The target is the bulb-type lectin domain of SD1-1, a G-type lectin S-receptor-like serine/threonine-protein kinase from Arabidopsis thaliana. Its site combines aromatic and aliphatic side chains on beta strands with the loops around them.

Target sequence: YNVITPKEFLKDGDTLSSPDQVFQLGFFSLDQEEQPQHRFLGLWYMEPFAVVWVANRNNPLYGTSGFLNLSSLGDLQLFDGEHKALWSSSSSSTKASKTANNPLLKISCSGNLISSDGEEAVLWQSFD

The starting design is a helical minibinder of 63 residues: SEERRERLLRIARRNLRHAEEVVRQPAFRDDGPAFIALRAKMRQLGERNVRKYRRIIAELEAQ

All structures and outcomes here are computed rather than measured, with each mutation judged by its predicted interface. Residues belong to the binder unless marked as the target's.

## Variant 1

Q: What does shortening Glu21 to Asp in helix 1 do?

A: Predicted affinity holds steady, and the starting design remains the running best. Glu21 lies against target Tyr45 and Val52. Aspartate loses the valine but hydrogen-bonds to the tyrosine, apparently an even trade.

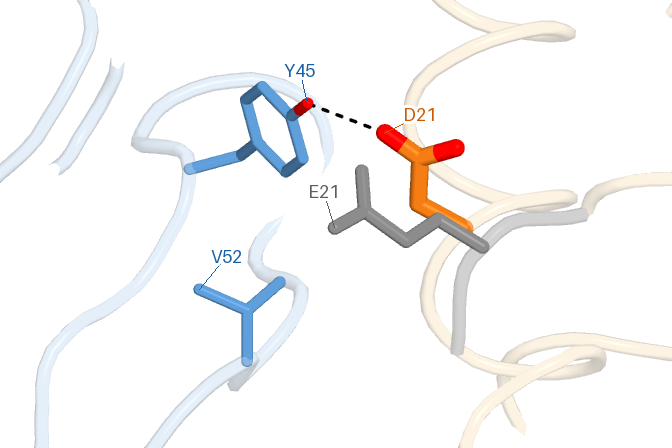
Glu21 to Asp beside target Tyr45 and Val52, with the old side chain gray, the new one orange and target residues blue. Only one of the repeated predictions is pictured each time, with dashes for its possible hydrogen bonds; a bond that most other predictions lack is treated as absent in the text.

## Variant 2

Q: How does Phe28 to Trp, in the binder's loop, fare?

A: The modelled interface is about as good, so the mutation is set aside. Phenylalanine touches only target Arg57, while tryptophan also reaches target Val51 through Val54. The pose shifts, however, and contacts lost by Asn15 and Glu21 may cancel the gain.

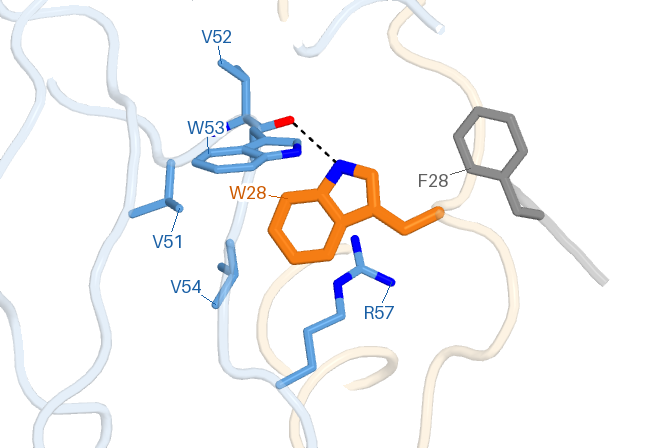
Phe28 to Trp, poses overlaid, with target Val51 through Val54 and Arg57.

## Variant 3

Q: What follows from Val22 to Leu in helix 1 with Leu38 to Trp in helix 2?

A: Predicted affinity falls sharply. In the running best, Val22 meets target Ala50, and Leu38 nestles against target Phe28, Leu30 and Phe40. The variant has no reliable pose. Crowding is plausible, but neither mutation can be singled out.

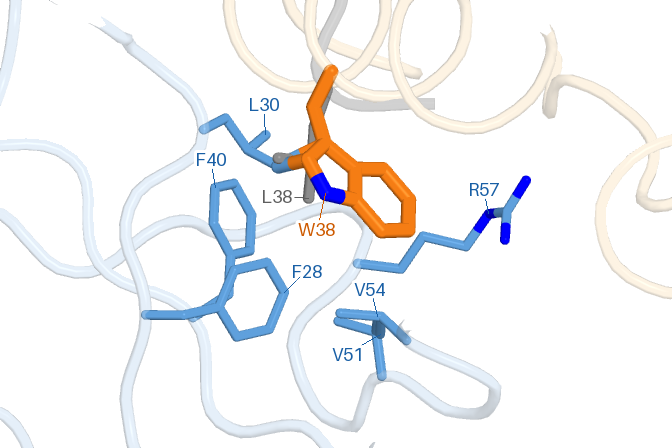
Leu38 to Trp among target Phe28, Leu30, Phe40 and Val54.

## Variant 4

Q: What is the effect of Lys41 to Asn in helix 2?

A: The modelled interface deteriorates. The long lysine rests on target Leu30. In a different pose, asparagine meets target Ala50 and Val51 and hydrogen-bonds to the latter's backbone, which seemingly does not make up for the rearrangement.

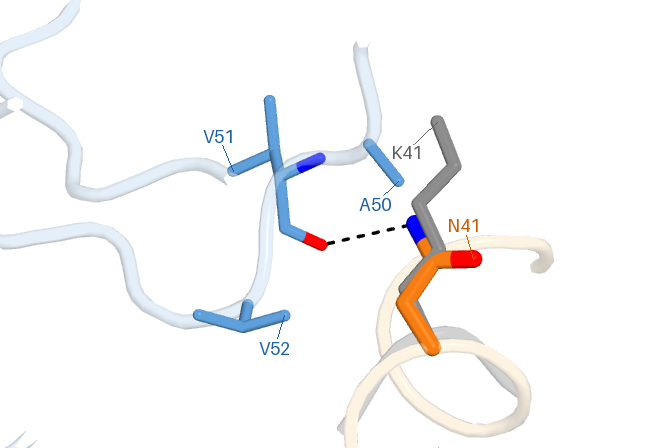
Lys41 to Asn, poses overlaid, with target Ala50, Val51 and Val52.

## Variant 5

Q: What happens when Phe28 to Trp is paired with Asp31 to Asn in the loop?

A: Predicted affinity rises greatly, making this the running best. Trp28 lies along target Val52, Trp53, Val54 and Arg57. Residue 31 exchanges a salt bridge with target Arg57 for a backbone hydrogen bond to target Asn58, and Gly32 gains a backbone-to-backbone bond with that arginine. Since Trp28 alone changes little, Asn31 appears to matter, by itself or together with the tryptophan.

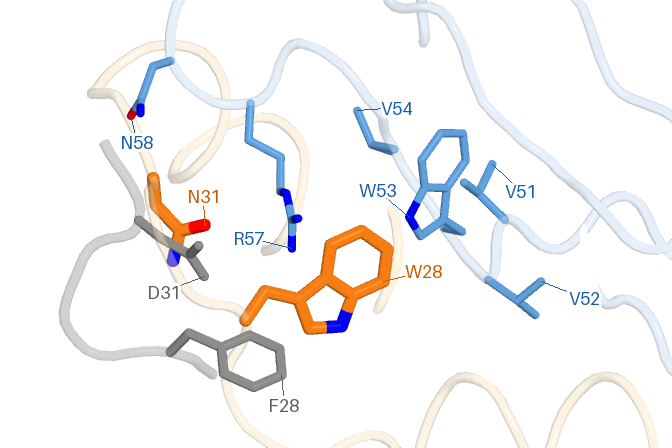
Phe28 to Trp and Asp31 to Asn, poses overlaid, with target Val51 through Val54, Arg57 and Asn58.

## Variant 6

Q: How does Asn49 to Val in helix 2 fare?

A: The modelled interface improves, and Val49 joins Trp28 and Asn31 in the running best. Asparagine touches target Pro48, while valine adds target Tyr45, and its nonpolar branches probably suit both rings. The pose shifts, bringing Arg14 to target Cys109 and Ser110 and giving Asn15 a backbone hydrogen bond to the tyrosine, though His18 and Glu21 each lose a hydrogen bond.

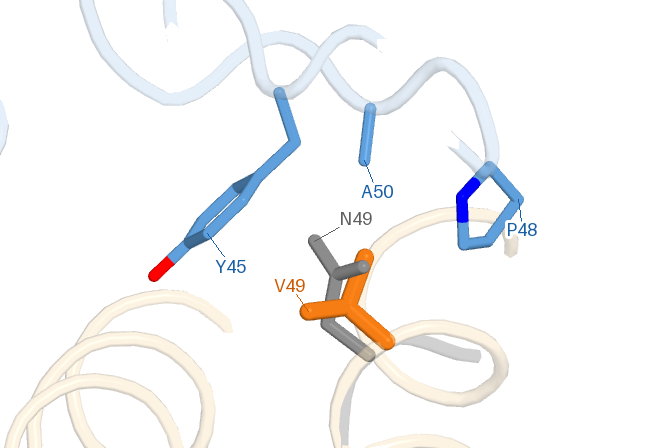
Asn49 to Val, poses overlaid, with target Tyr45, Pro48 and Ala50.

## Variant 7

Q: What do Val22 to Ala in helix 1 and Gln25 to Leu in the loop do together?

A: Predicted affinity falls steeply, with no dependable pose. In the running best, Val22 now sits against target Val52, while Gln25 has no lasting contact. Lost valine packing is a possible cause, but this pair cannot establish it.

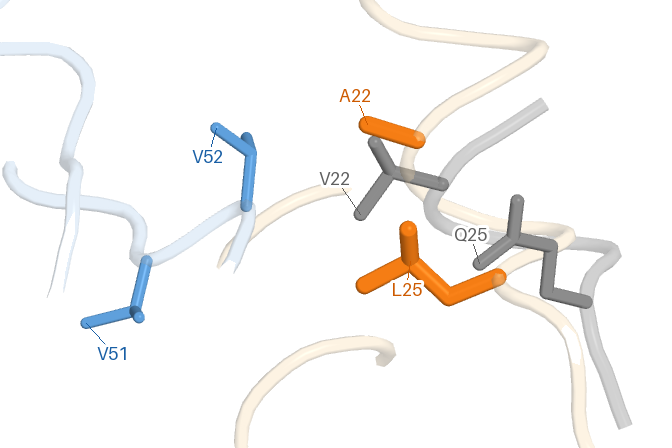
Val22 to Ala and Gln25 to Leu near target Val51 and Val52.

## Variant 8

Q: What comes of Gly32 to Thr in the loop?

A: Predicted affinity is essentially unchanged, and glycine stays. Threonine makes no stable contact, and residues 30 and 32 both lose backbone hydrogen bonds to target Asn58. New packing, of Phe35 against target Asn58 and Leu38 against target Arg57, may compensate.

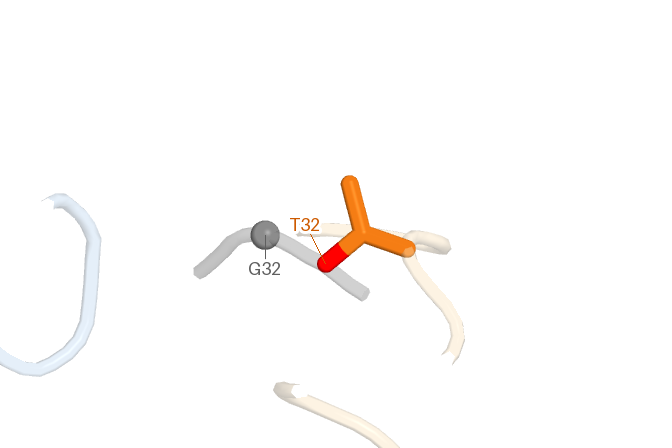
Gly32 to Thr, poses overlaid, with no target residue close enough to draw.

## Variant 9

Q: How does the design respond to Phe35 to Asp in helix 2?

A: The modelled interface holds level, so the running best stands. The ring lies on target Val54 and Arg57, whereas aspartate only grazes target Arg57 and Asn58. The ring seems dispensable, perhaps because Leu38 picks up contact with the arginine.

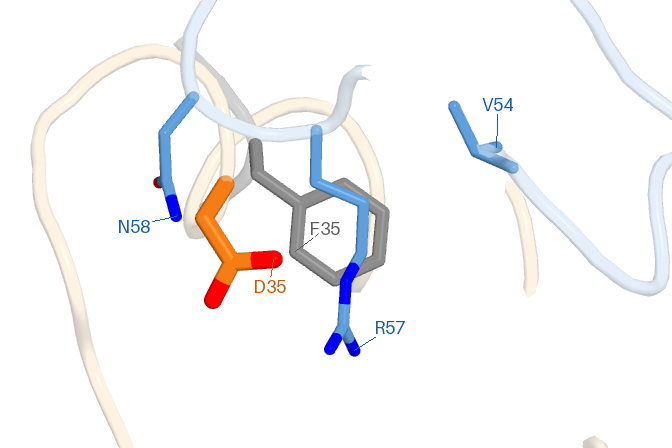
Phe35 to Asp beside target Val54, Arg57 and Asn58.

## Variant 10

Q: What does Gly32 to Gln do in the loop?

A: It brings a large fall in predicted affinity. Glycine's backbone bonds to target Asn58, and the variant cannot be placed reliably. Threonine loses that bond harmlessly, so the contacts do not explain this result.

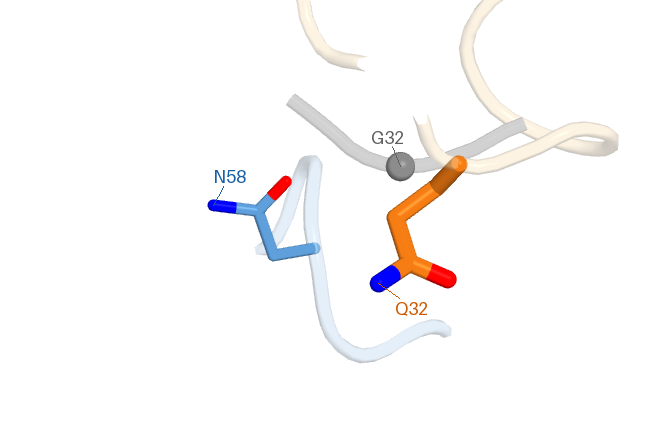
Gly32 to Gln beside target Asn58.

## Variant 11

Q: What is the effect of Val49 to Trp in helix 2?

A: The modelled interface deteriorates severely, and no trustworthy pose emerges. Valine fits against target Tyr45 and Pro48, where there is probably too little room for an indole ring.

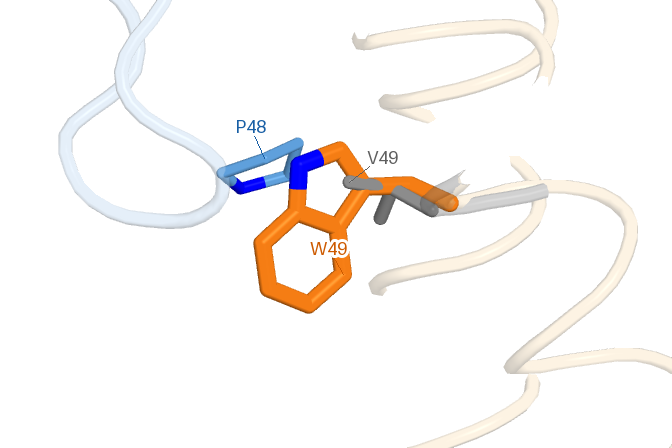
Val49 to Trp, poses overlaid, with target Pro48.

## Variant 12

Q: How do Asn15 to Ile and His18 to Met, both in helix 1, fare?

A: Predicted affinity falls a long way, leaving the pose uncertain. In the running best, Asn15's backbone and His18 both hydrogen-bond to target Tyr45, and His18 sits among target Phe23, Tyr45, Val52 and Phe127. Methionine may be a poor substitute for that polar ring, though either mutation could be responsible.

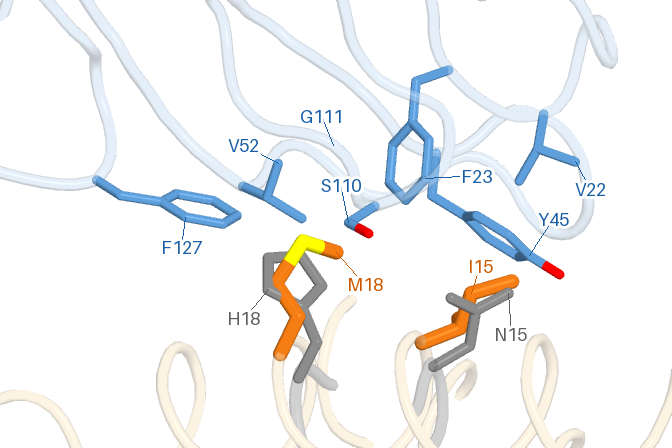
Asn15 to Ile and His18 to Met near target Phe23, Tyr45, Val52 and Phe127.

## Variant 13

Q: What follows from Ala37 to Met with Val49 to Ser in helix 2?

A: The modelled interface deteriorates greatly. Ala37 just brushes target Leu30, and methionine finds no regular partner. Ser49 keeps target Pro48 but loses target Tyr45, and the pose shifts, breaking hydrogen bonds made by Arg14 and Asn15. Losing valine's nonpolar surface is a plausible cause, though it is not isolated here.

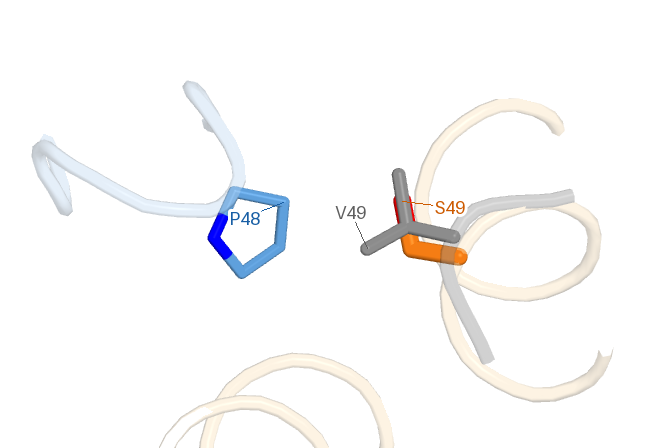
Val49 to Ser, poses overlaid, with target Pro48.

## Variant 14

Q: What comes of Met42 to Phe in helix 2?

A: Predicted affinity falls heavily, and the binder has no convincing placement. Flexible methionine lies against target Val51 and Val52, a fit that a rigid ring may be unable to copy.

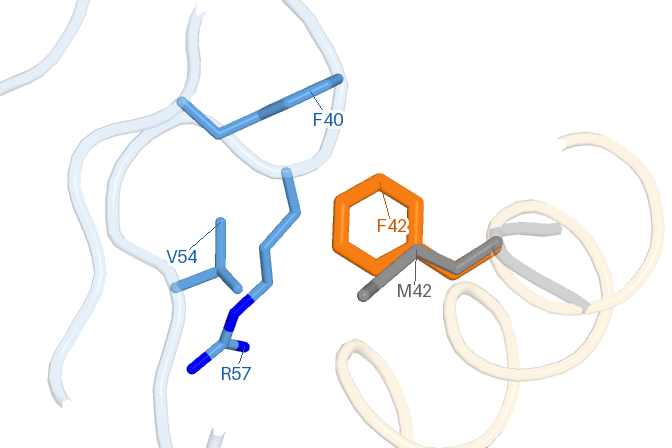
Met42 to Phe, poses overlaid, with target Phe40, Val54 and Arg57.

## Variant 15

Q: How does the design respond to Trp28 to Lys in the loop?

A: Predicted affinity rises slightly, and Lys28 enters the running best. By now tryptophan touches only target Arg57, and lysine makes no persistent contact. A polar residue may suit this position, but the contacts offer no clear reason for the gain.

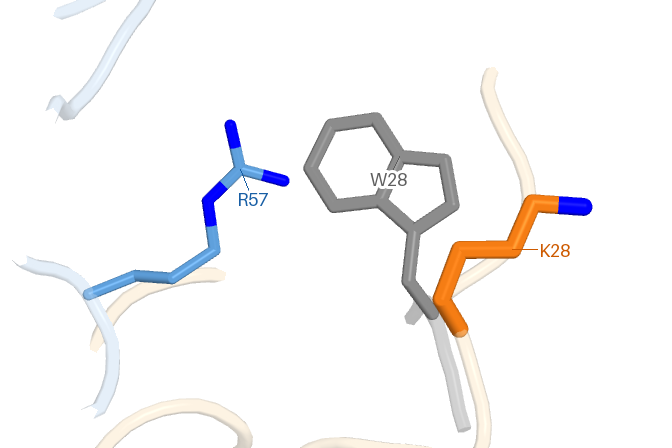
Trp28 to Lys near target Arg57.

## Variant 16

Q: What does Val22 to Ala in helix 1 do on its own?

A: The modelled interface deteriorates sharply. Alanine still touches target Val52, but His18 loses its contact with target Phe23 and its hydrogen bond to target Tyr45. Valine's bulk may hold helix 1 in position, which could also account for variant 7.

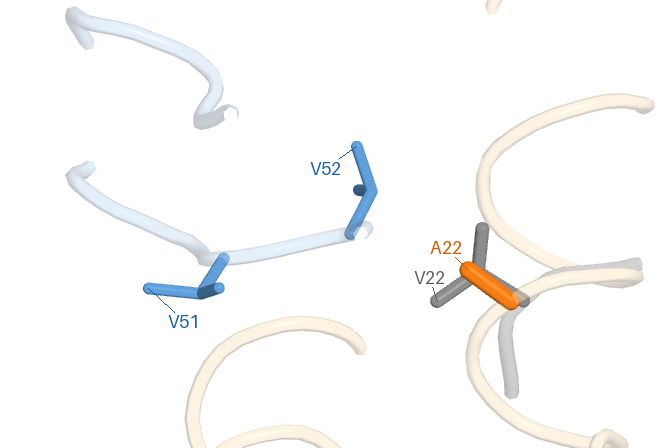
Val22 to Ala beside target Val51 and Val52.

## Variant 17

Q: What happens with Val49 to Phe in helix 2?

A: Predicted affinity falls far below that of the running best. Valine's fit against target Tyr45 and Pro48 gives way to an unreliable pose. As with tryptophan, the ring is probably too bulky.

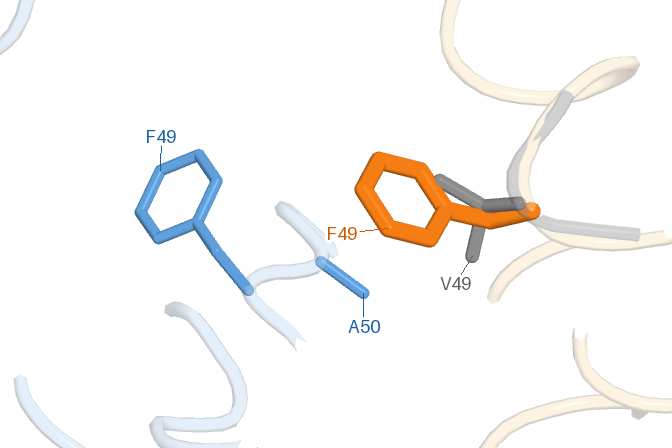
Val49 to Phe, poses overlaid, with target Phe49 and Ala50.

## What the target wants

The overall best is variant 15, which carries Phe28 to Lys, Asp31 to Asn and Asn49 to Val. Its interface is confidently modelled, and its predicted affinity is far above that of the starting design.

Final sequence: SEERRERLLRIARRNLRHAEEVVRQPAKRDNGPAFIALRAKMRQLGERVVRKYRRIIAELEAQ

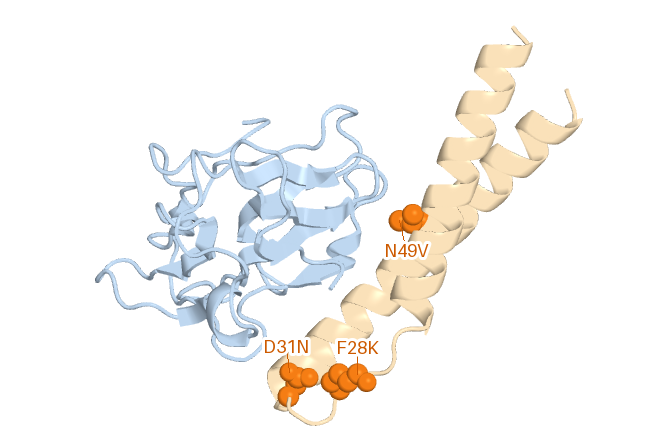
The final complex, with the target pale blue, the binder pale orange and the mutated side chains as orange spheres.

The predictions favor two helices that cover the target's nonpolar strands with closely fitting side chains. On helix 1, they favor valine over alanine at position 22, against target Val52. His18 supplies a hydrogen-bonding ring among target Phe23, Tyr45 and Phe127, supported by Arg14 and Asn15, although none of these three is tested alone.

On helix 2, they favor a compact nonpolar residue at 49 against target Tyr45 and Pro48, flexible methionine at 42 against target Val51 and Val52, and long lysine at 41 against target Leu30. Leu38 covers the patch around target Phe28 and Phe40. Positions 28 and 35 are more forgiving and need no aromatic ring, while Asn31 accompanies a large predicted gain.

The changes to avoid, by these predictions, are aromatic rings at 42 or 49, alanine at 22, asparagine at 41 and glutamine at 32.